Researcher: The target is the bacterial tRNA threonylcarbamoyladenosine biosynthesis protein TsaE: MDVTFTTDSDRQTIELGREFGRLLKPGDVVCLYGELGSGKTTFIKGIASALDIDEDEITSASFVIIAEHEGRFPLYHIDLYRVEGEDALFETGLYEYLDGDGISVVEWAERLNGDCSFEVTIEIVEGEKRRIIFKGPERVLSRLKPVDKEVL

The starting minibinder is: DEELLREAERALRRGDADRFERAAEEYVRRLAERAGRHGGSDEALEVEAEEAAAMFRARIPQVLGVRPRVADGRITMVIRARMGSPILELSLTV

Co-folded model of the target and the binder:
Amino acid sequence: MDVTFTTDSDRQTIELGREFGRLLKPGDVVCLYGELGSGKTTFIKGIASALDIDEDEITSASFVIIAEHEGRFPLYHIDLYRVEGEDALFETGLYEYLDGDGISVVEWAERLNGDCSFEVTIEIVEGEKRRIIFKGPERVLSRLKPVDKEVL
Amino acid sequence: DEELLREAERALRRGDADRFERAAEEYVRRLAERAGRHGGSDEALEVEAEEAAAMFRARIPQVLGVRPRVADGRITMVIRARMGSPILELSLTV
């Protein structure tokens, strides 16, 4: 099932991520797609906030592959930007996190060799406007509500 | 070289992941250069990689684990470390 939303600001993107994060459960793997600067980390801040993790804990550093955060459930923020090839993937130990007791969010998931519970694509439309496309189980995505707050 | 380990430790204390990477990478690079001056085989690099891993474990309290690997004349270090609230798993290759 595919569901598409439009956001007009970083704050709206965070709010959509929060609404999506409320639907996630331990063992879920969220695969994120989008160009550099599209808002993937901003969206993850939303997911983190739904898990009672401070948004400011979510950062991007070029050499970090896996960051573990503690909230209502563990959140595993995985960034495969620097990971090249099958051997490098296995050396990271990421598959232990994907099979584990938390929620995994994978940036640059094109490099992931495995199944995603959800796929989220973030496209730049213009300026701060984003198109966010969710793919996943209908029983979960049908509960995802649009962000109704008016932009000021 | 001891100053690079101290800088790496301070970087983790201060939450400065980029500075940690630079200091740790430079430390490993200098060890690899010593191996190169003495023949530069993968076996020689393995000795230096294990020495670097031991020093990271011994001198940087925030380091929870280090996995060195040598292949094709390159050293890769996967480092698990606490930096404030999160535990990070980092990879560097020289």

Modeller: All structures and outcomes here come from computational prediction, not from measurement.

Researcher: The first design makes D18→A and E21→A in the binder's second helix. D18 grazes target F63, while E21 rests against it and forms a salt bridge with target R82. What is your best estimate: does the pair strengthen, weaken or preserve binding?

Modeller: Preserves it, by this estimate, so the starting design remains our reference. Both alanines contact F63, which suggests that the salt bridge is dispensable or its loss is offset.

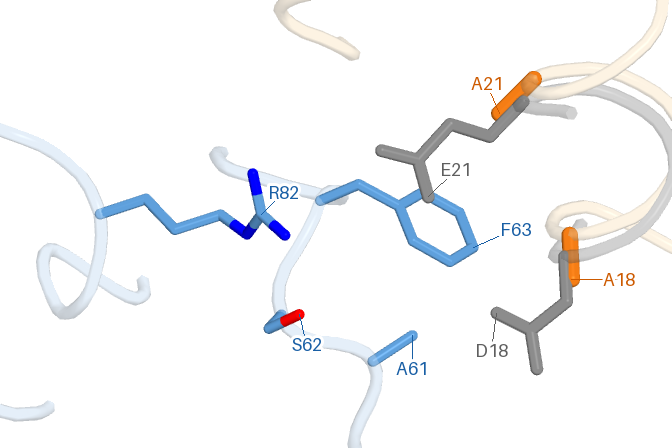
D18→A and E21→A near target F63 and R82, with old side chains gray, new ones orange and target residues blue. Throughout, dashed lines are the polar contacts of just the one model drawn; the text goes by what most predictions agree on, which may be fewer bonds.

Researcher: Next come R80→H, S85→T and L90→K. Binder R80 pairs with target E68, S85 hydrogen-bonds to target E57, and L90 lies against target F63. True or false: this variant is predicted to bind less tightly than the reference.

Modeller: True, far less tightly. No reliable pose emerges. Lost polar contacts or a charge beside F63 could be responsible, but their effects cannot be separated.

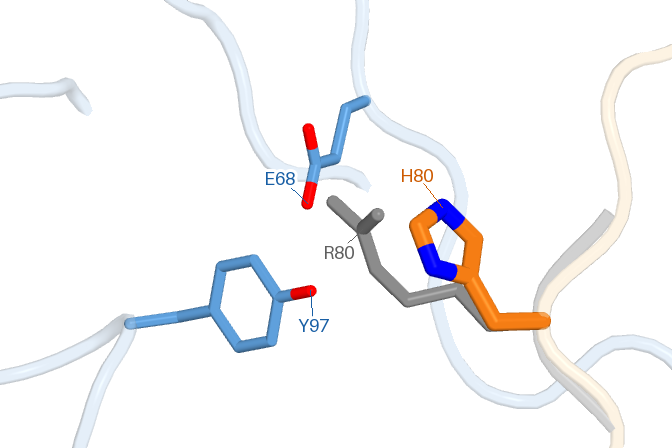
R80→H near target E68 and Y97, with the variant laid onto the reference's pose.

Researcher: Binder E21 and L90 touch target F63, and L88 touches target V64 and A67. In the model, do E21→D, L88→Y and L90→H tighten or loosen the complex?

Modeller: They loosen the modelled complex and leave its arrangement uncertain. Both leucines sit on the binder's third strand, where more polar rings may suit the nonpolar target surface poorly.

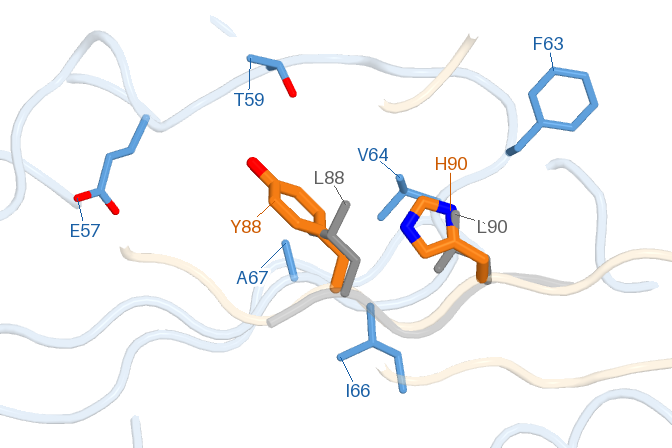
L88→Y and L90→H near target F63, V64 and A67.

Researcher: S85→H and L88→K replace the binder's loop serine bonded to target E57 and its leucine against target V64 and A67. Would this variant outcompete the reference?

Modeller: No, it is predicted to lose by a wide margin, with no dependable placement. Burying lysine against nonpolar residues is plausibly costly, though the histidine may contribute.

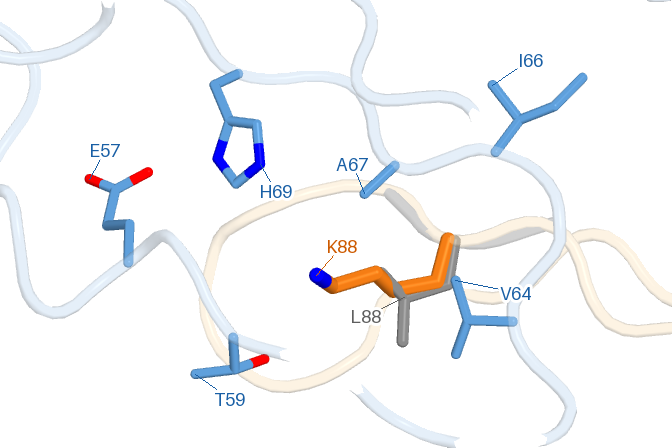
L88→K near target V64, I66 and A67, with the variant laid onto the reference's pose.

Researcher: Binder S91, on the third strand, makes a backbone hydrogen bond with target F63 and touches target I65. Does S91→L weaken or strengthen the association?

Modeller: Strengthens it in the prediction, and this becomes the reference. L91 lies against I65, and binder E89 gains contact with target T92. Leucine probably offers I65 a better hydrophobic partner than serine does.

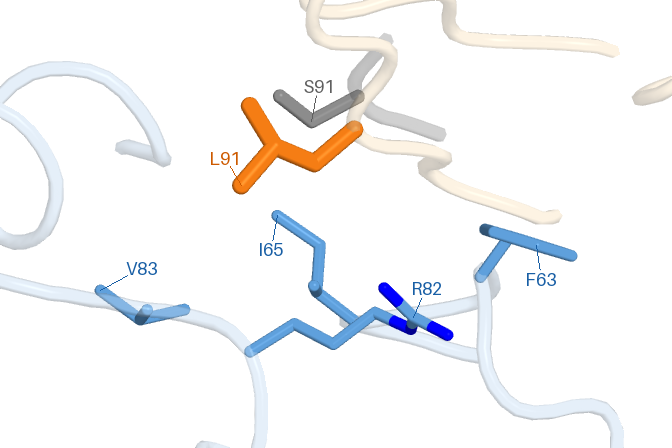
S91→L near target F63, I65 and V83.

Researcher: Binder L88 contacts target V64 and A67. Its neighbour E89 bonds through its backbone to target I65 and I66, and touches I66 and T92. Does the binder bind better with L88→I and E89→V?

Modeller: Yes, better by prediction, and both carry forward. I88 retains only V64, while V89 keeps the backbone bonds and the packing against I66. Both residues are beta-branched and may favor the strand shape, but neither is tested alone.

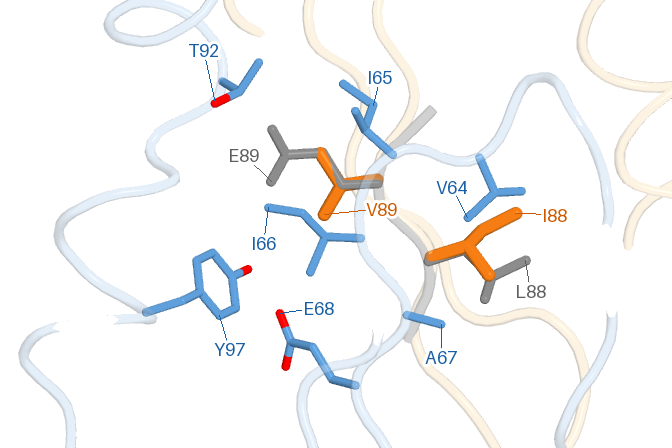
L88→I and E89→V near target V64, I65, I66 and A67.

Researcher: Binder E21 touches target F63, while I87 rests on target E68 and bonds to its backbone. Would you estimate that E21→I with I87→L strengthens, weakens or preserves binding?

Modeller: Weakens it, by this estimate. Those contacts persist, and binder I88 even reaches target A67, so the contacts don't explain the decline.

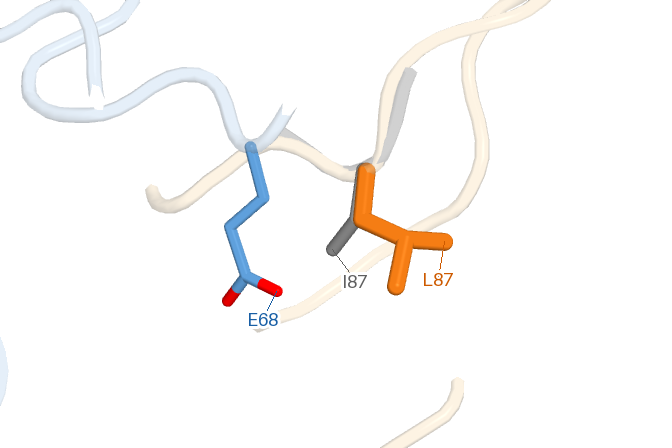
I87→L beside target E68.

Researcher: Binder L91 lies against target I65. True or false: the L91→Y variant binds less tightly than the reference.

Modeller: False; predicted binding is roughly equal, so leucine stays. Tyrosine keeps I65, reaches target A88 and T92, and hydrogen-bonds to target E91, which loses contact with binder V78. The cost of stripping water from polar groups may cancel the gains.

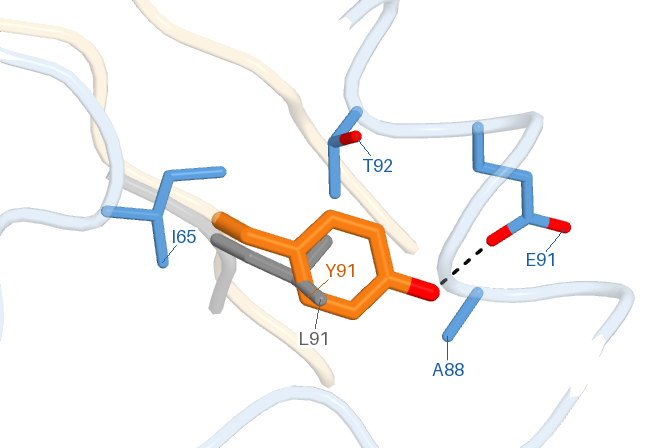
L91→Y near target I65, A88, E91 and T92.

Researcher: E21→G removes a binder side chain that rests on target F63. In the model, does it tighten or loosen the complex?

Modeller: It tightens the modelled complex, giving a new reference. G21 hardly meets F63, but binder R22 now contacts that ring. Binder D18 leaves F63 to touch target A61 and hydrogen-bond to the backbone of target S62. Glycine usually destabilizes helices, but here it may let the helix settle more favorably against the target's loop.

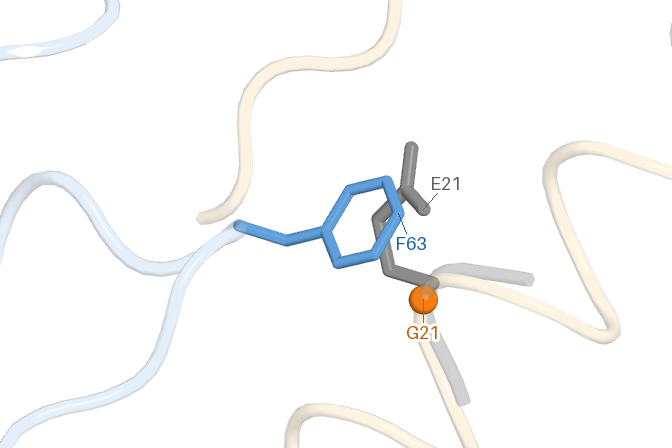
E21→G beside target F63.

Researcher: With binder R22 now against target F63, would the R22→E variant outcompete the reference?

Modeller: Plausibly not; they look evenly matched in the prediction, and R22 stays. Glutamate also contacts F63, suggesting that the side chain's carbon stem matters more than its charge.

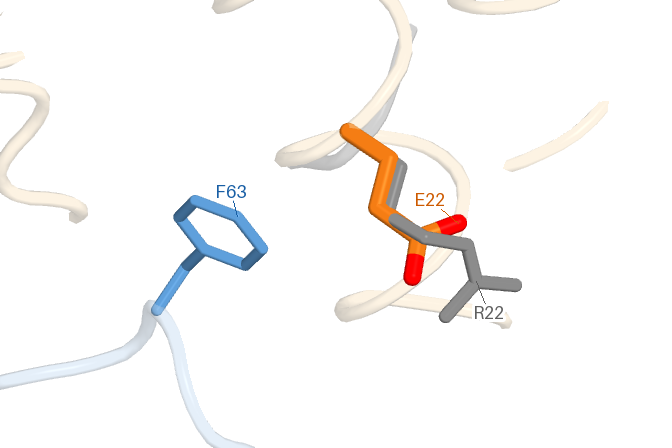
R22→E beside target F63.

Researcher: In the current reference, binder L91 touches target I65 and V83 and shares a backbone bond with target F63. Does L91→K weaken or strengthen the association?

Modeller: Weakens it, as modelled. Lysine keeps the backbone bond and I65 but loses V83. This site appears to prefer an uncharged, largely hydrophobic side chain, such as leucine or tyrosine.

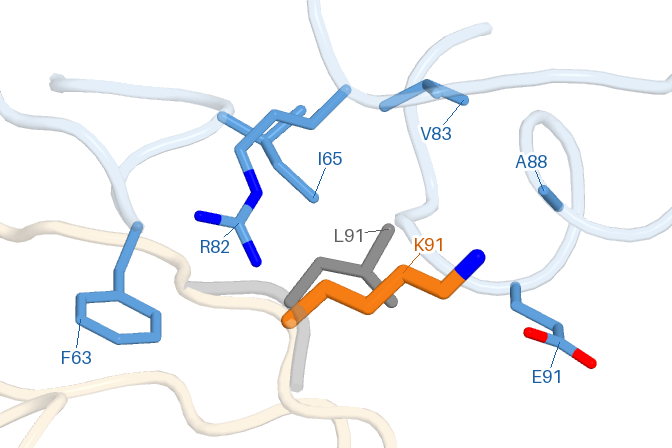
L91→K near target F63, I65 and V83.

Researcher: Binder D18 contacts target A61 and S62, bonding to the latter's backbone, and I88 touches target V64. Does the binder bind better with D18→I and I88→F?

Modeller: No, predicted binding is far worse. I18 only skims the target's loop. F88 touches target V64 and A67, but binder S85 and P86 lose target E57 and H69, respectively. Losing aspartate's hydrogen bond may hurt, or the bulky ring may displace the binder's loop.

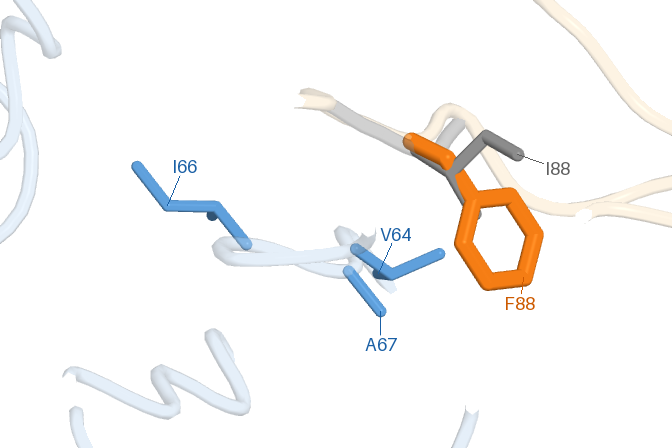
I88→F near target V64, I66 and A67.

Researcher: Binder E25, in the second helix, touches target F63, and loop residue P86 sits against target E57 and H69. What is your estimate for binding with E25→R and P86→E?

Modeller: Much weaker, by this estimate, with no trustworthy pose. Glutamate might repel E57 and sacrifice proline's rigidity, although the arginine could also be responsible.

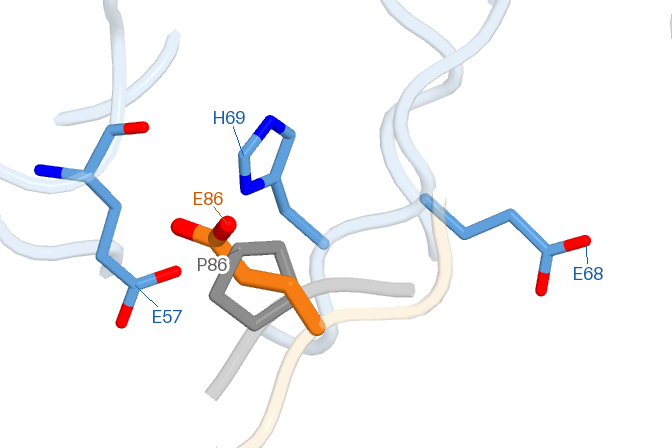
P86→E near target E57, E68 and H69.

Researcher: G21→A and P86→Q change the binder's glycine, which grazes target F63, and its proline against target E57 and H69. True or false: this variant binds less tightly.

Modeller: True, according to the prediction. Binder A21 and D18 gain contact with F63 while L92 loses it, and Q86 scarcely reaches proline's former partners. Poorer loop packing or a shifted helix could explain the result.

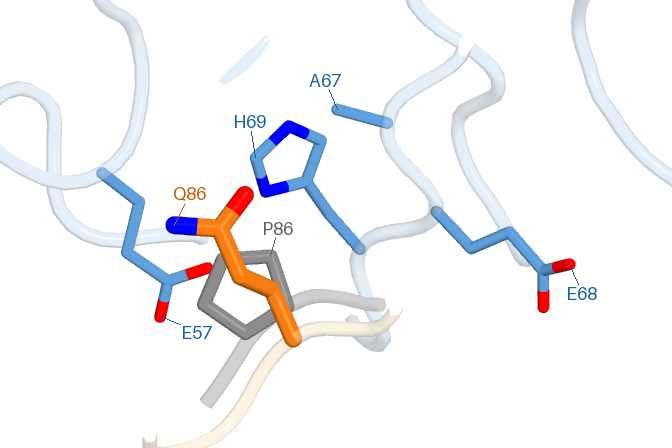
P86→Q near target E57, A67, E68 and H69.

Researcher: Binder R22 touches target F63, R67 on the first strand brushes target E91 and G93, and L90 contacts target F63 and V64. Do R22→Q, R67→Y and L90→F tighten or loosen the complex?

Modeller: Neither; modelled binding is about the same, and the reference stands. Q22 and F90 keep the same partners, while Y67 makes no lasting contact. These substitutions seem tolerated, though opposing effects could cancel.

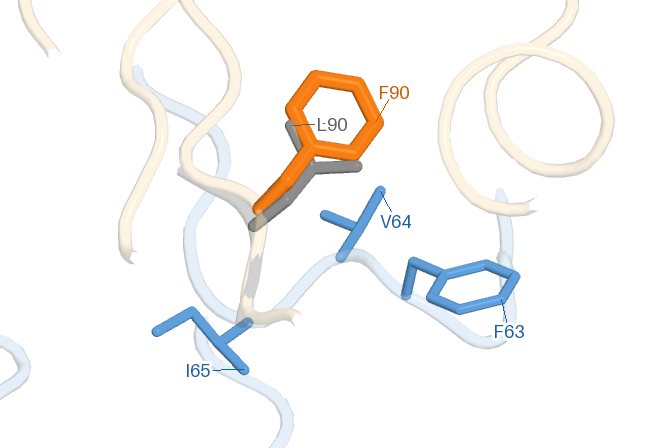
L90→F near target F63, V64 and I65.

Researcher: Binder E25 touches target F63, I88 touches target V64, and L90 touches both. Would a design with E25→Q, I88→L and L90→F outcompete the reference?

Modeller: Yes, the prediction suggests it would, and it becomes the reference. Those contacts remain, and the restored L88 adds target A67. Neutral glutamine and aromatic phenylalanine may suit F63 better, but no single substitution can take the credit.

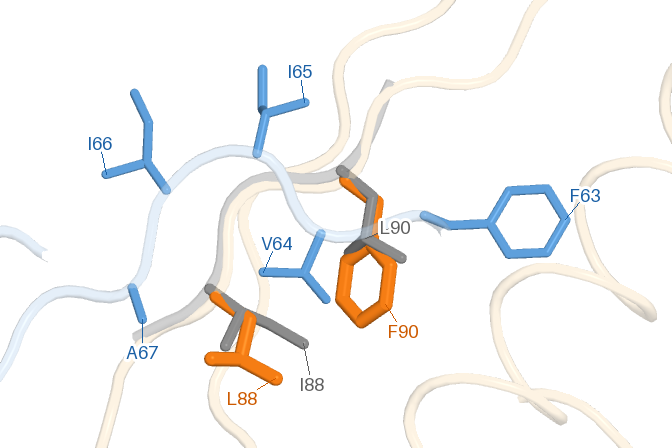
I88→L and L90→F near target F63, V64 and A67.

Researcher: Binder R22 rests on target F63, L88 on target V64 and A67, and L91 on target I65 and V83. Do R22→D, L88→W and L91→Y weaken or strengthen the association?

Modeller: They weaken it greatly in the model. The new residues keep those partners and Y91 adds target T92, but binder S85 loses its hydrogen bond to target E57. Since Y91 and an acidic residue at 22 are tolerated in earlier designs, tryptophan's bulk is the likeliest cause, though unproven.

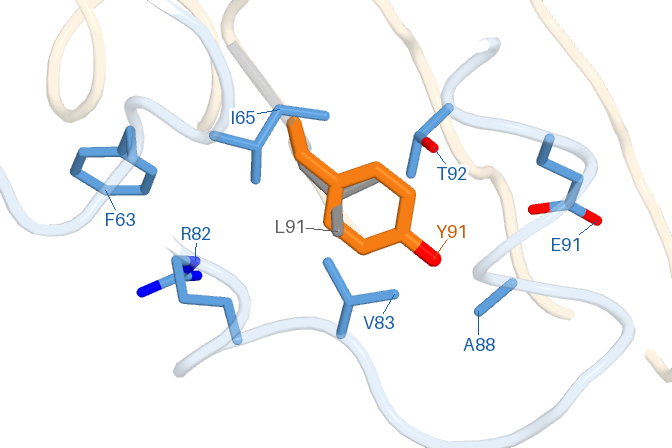
L91→Y near target F63, I65, V83 and T92.

Researcher: Binder D18 touches target A61 and bonds to the backbone of target S62. Binder G39, in a loop, and E46, in the third helix, have no stable target contacts. Is binding better with D18→E, G39→R and E46→R?

Modeller: No, it is predicted to be about the same, so none is kept. E18 retains the backbone bond, also hydrogen-bonds to the S62 side chain, and lies against S62 and target F63. Neither arginine engages the target. Either acid can apparently serve at 18.

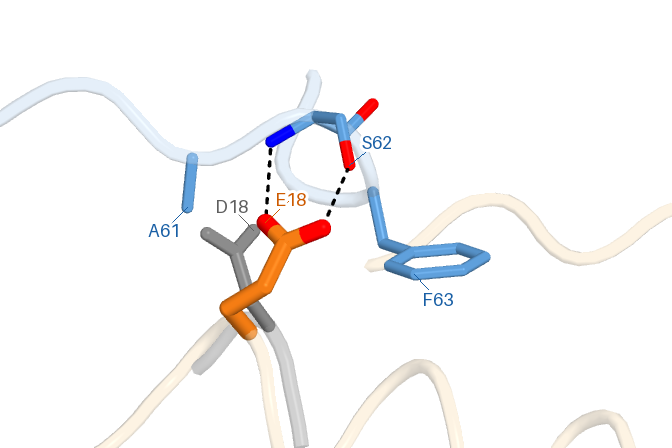
D18→E near target A61, S62 and F63.

Researcher: Which design is best overall?

Modeller: The one carrying E21→G, E25→Q, E89→V, L90→F and S91→L. It has a confidently modelled interface and is predicted to bind far better than the start.

Its sequence is: DEELLREAERALRRGDADRFGRAAQEYVRRLAERAGRHGGSDEALEVEAEEAAAMFRARIPQVLGVRPRVADGRITMVIRARMGSPILVFLLTV

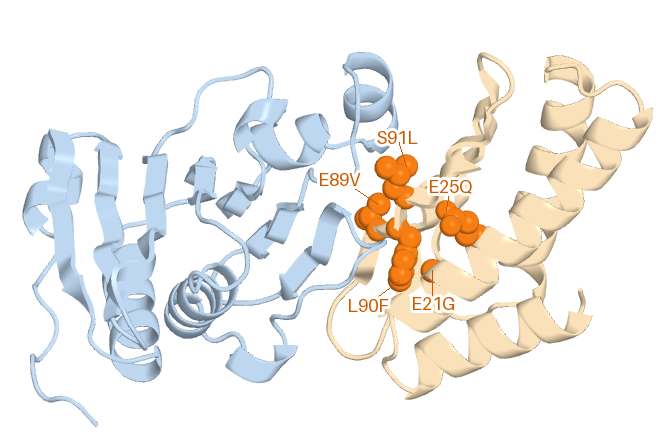
The final complex, with the target pale blue, the binder pale orange and side chains that differ from the start as orange spheres.

Researcher: What does this target want from a binder?

Modeller: The predictions favor a binder strand whose residues 87, 89 and 91 pair with the target backbone at E68, I66, I65 and F63. Its side chains are best kept hydrophobic: leucine or isoleucine at 88 against target V64, valine at 89 against target I66, phenylalanine or leucine at 90 against target F63, and leucine or tyrosine at 91 against target I65.

On the binder's helix, they favor glycine at 21, with residues 22 and 25 resting on target F63 and an acid at 18 bonding to target S62. The best design also keeps binder S85 and P86 against target E57 and H69, plus salt bridges from binder R69 and R80 to target E91 and E68.

The predictions disfavor lysine or serine at binder position 91. They also argue against aromatic or charged residues at 88, polar residues at 90 and replacing P86, although those warnings rest on designs with several substitutions at once.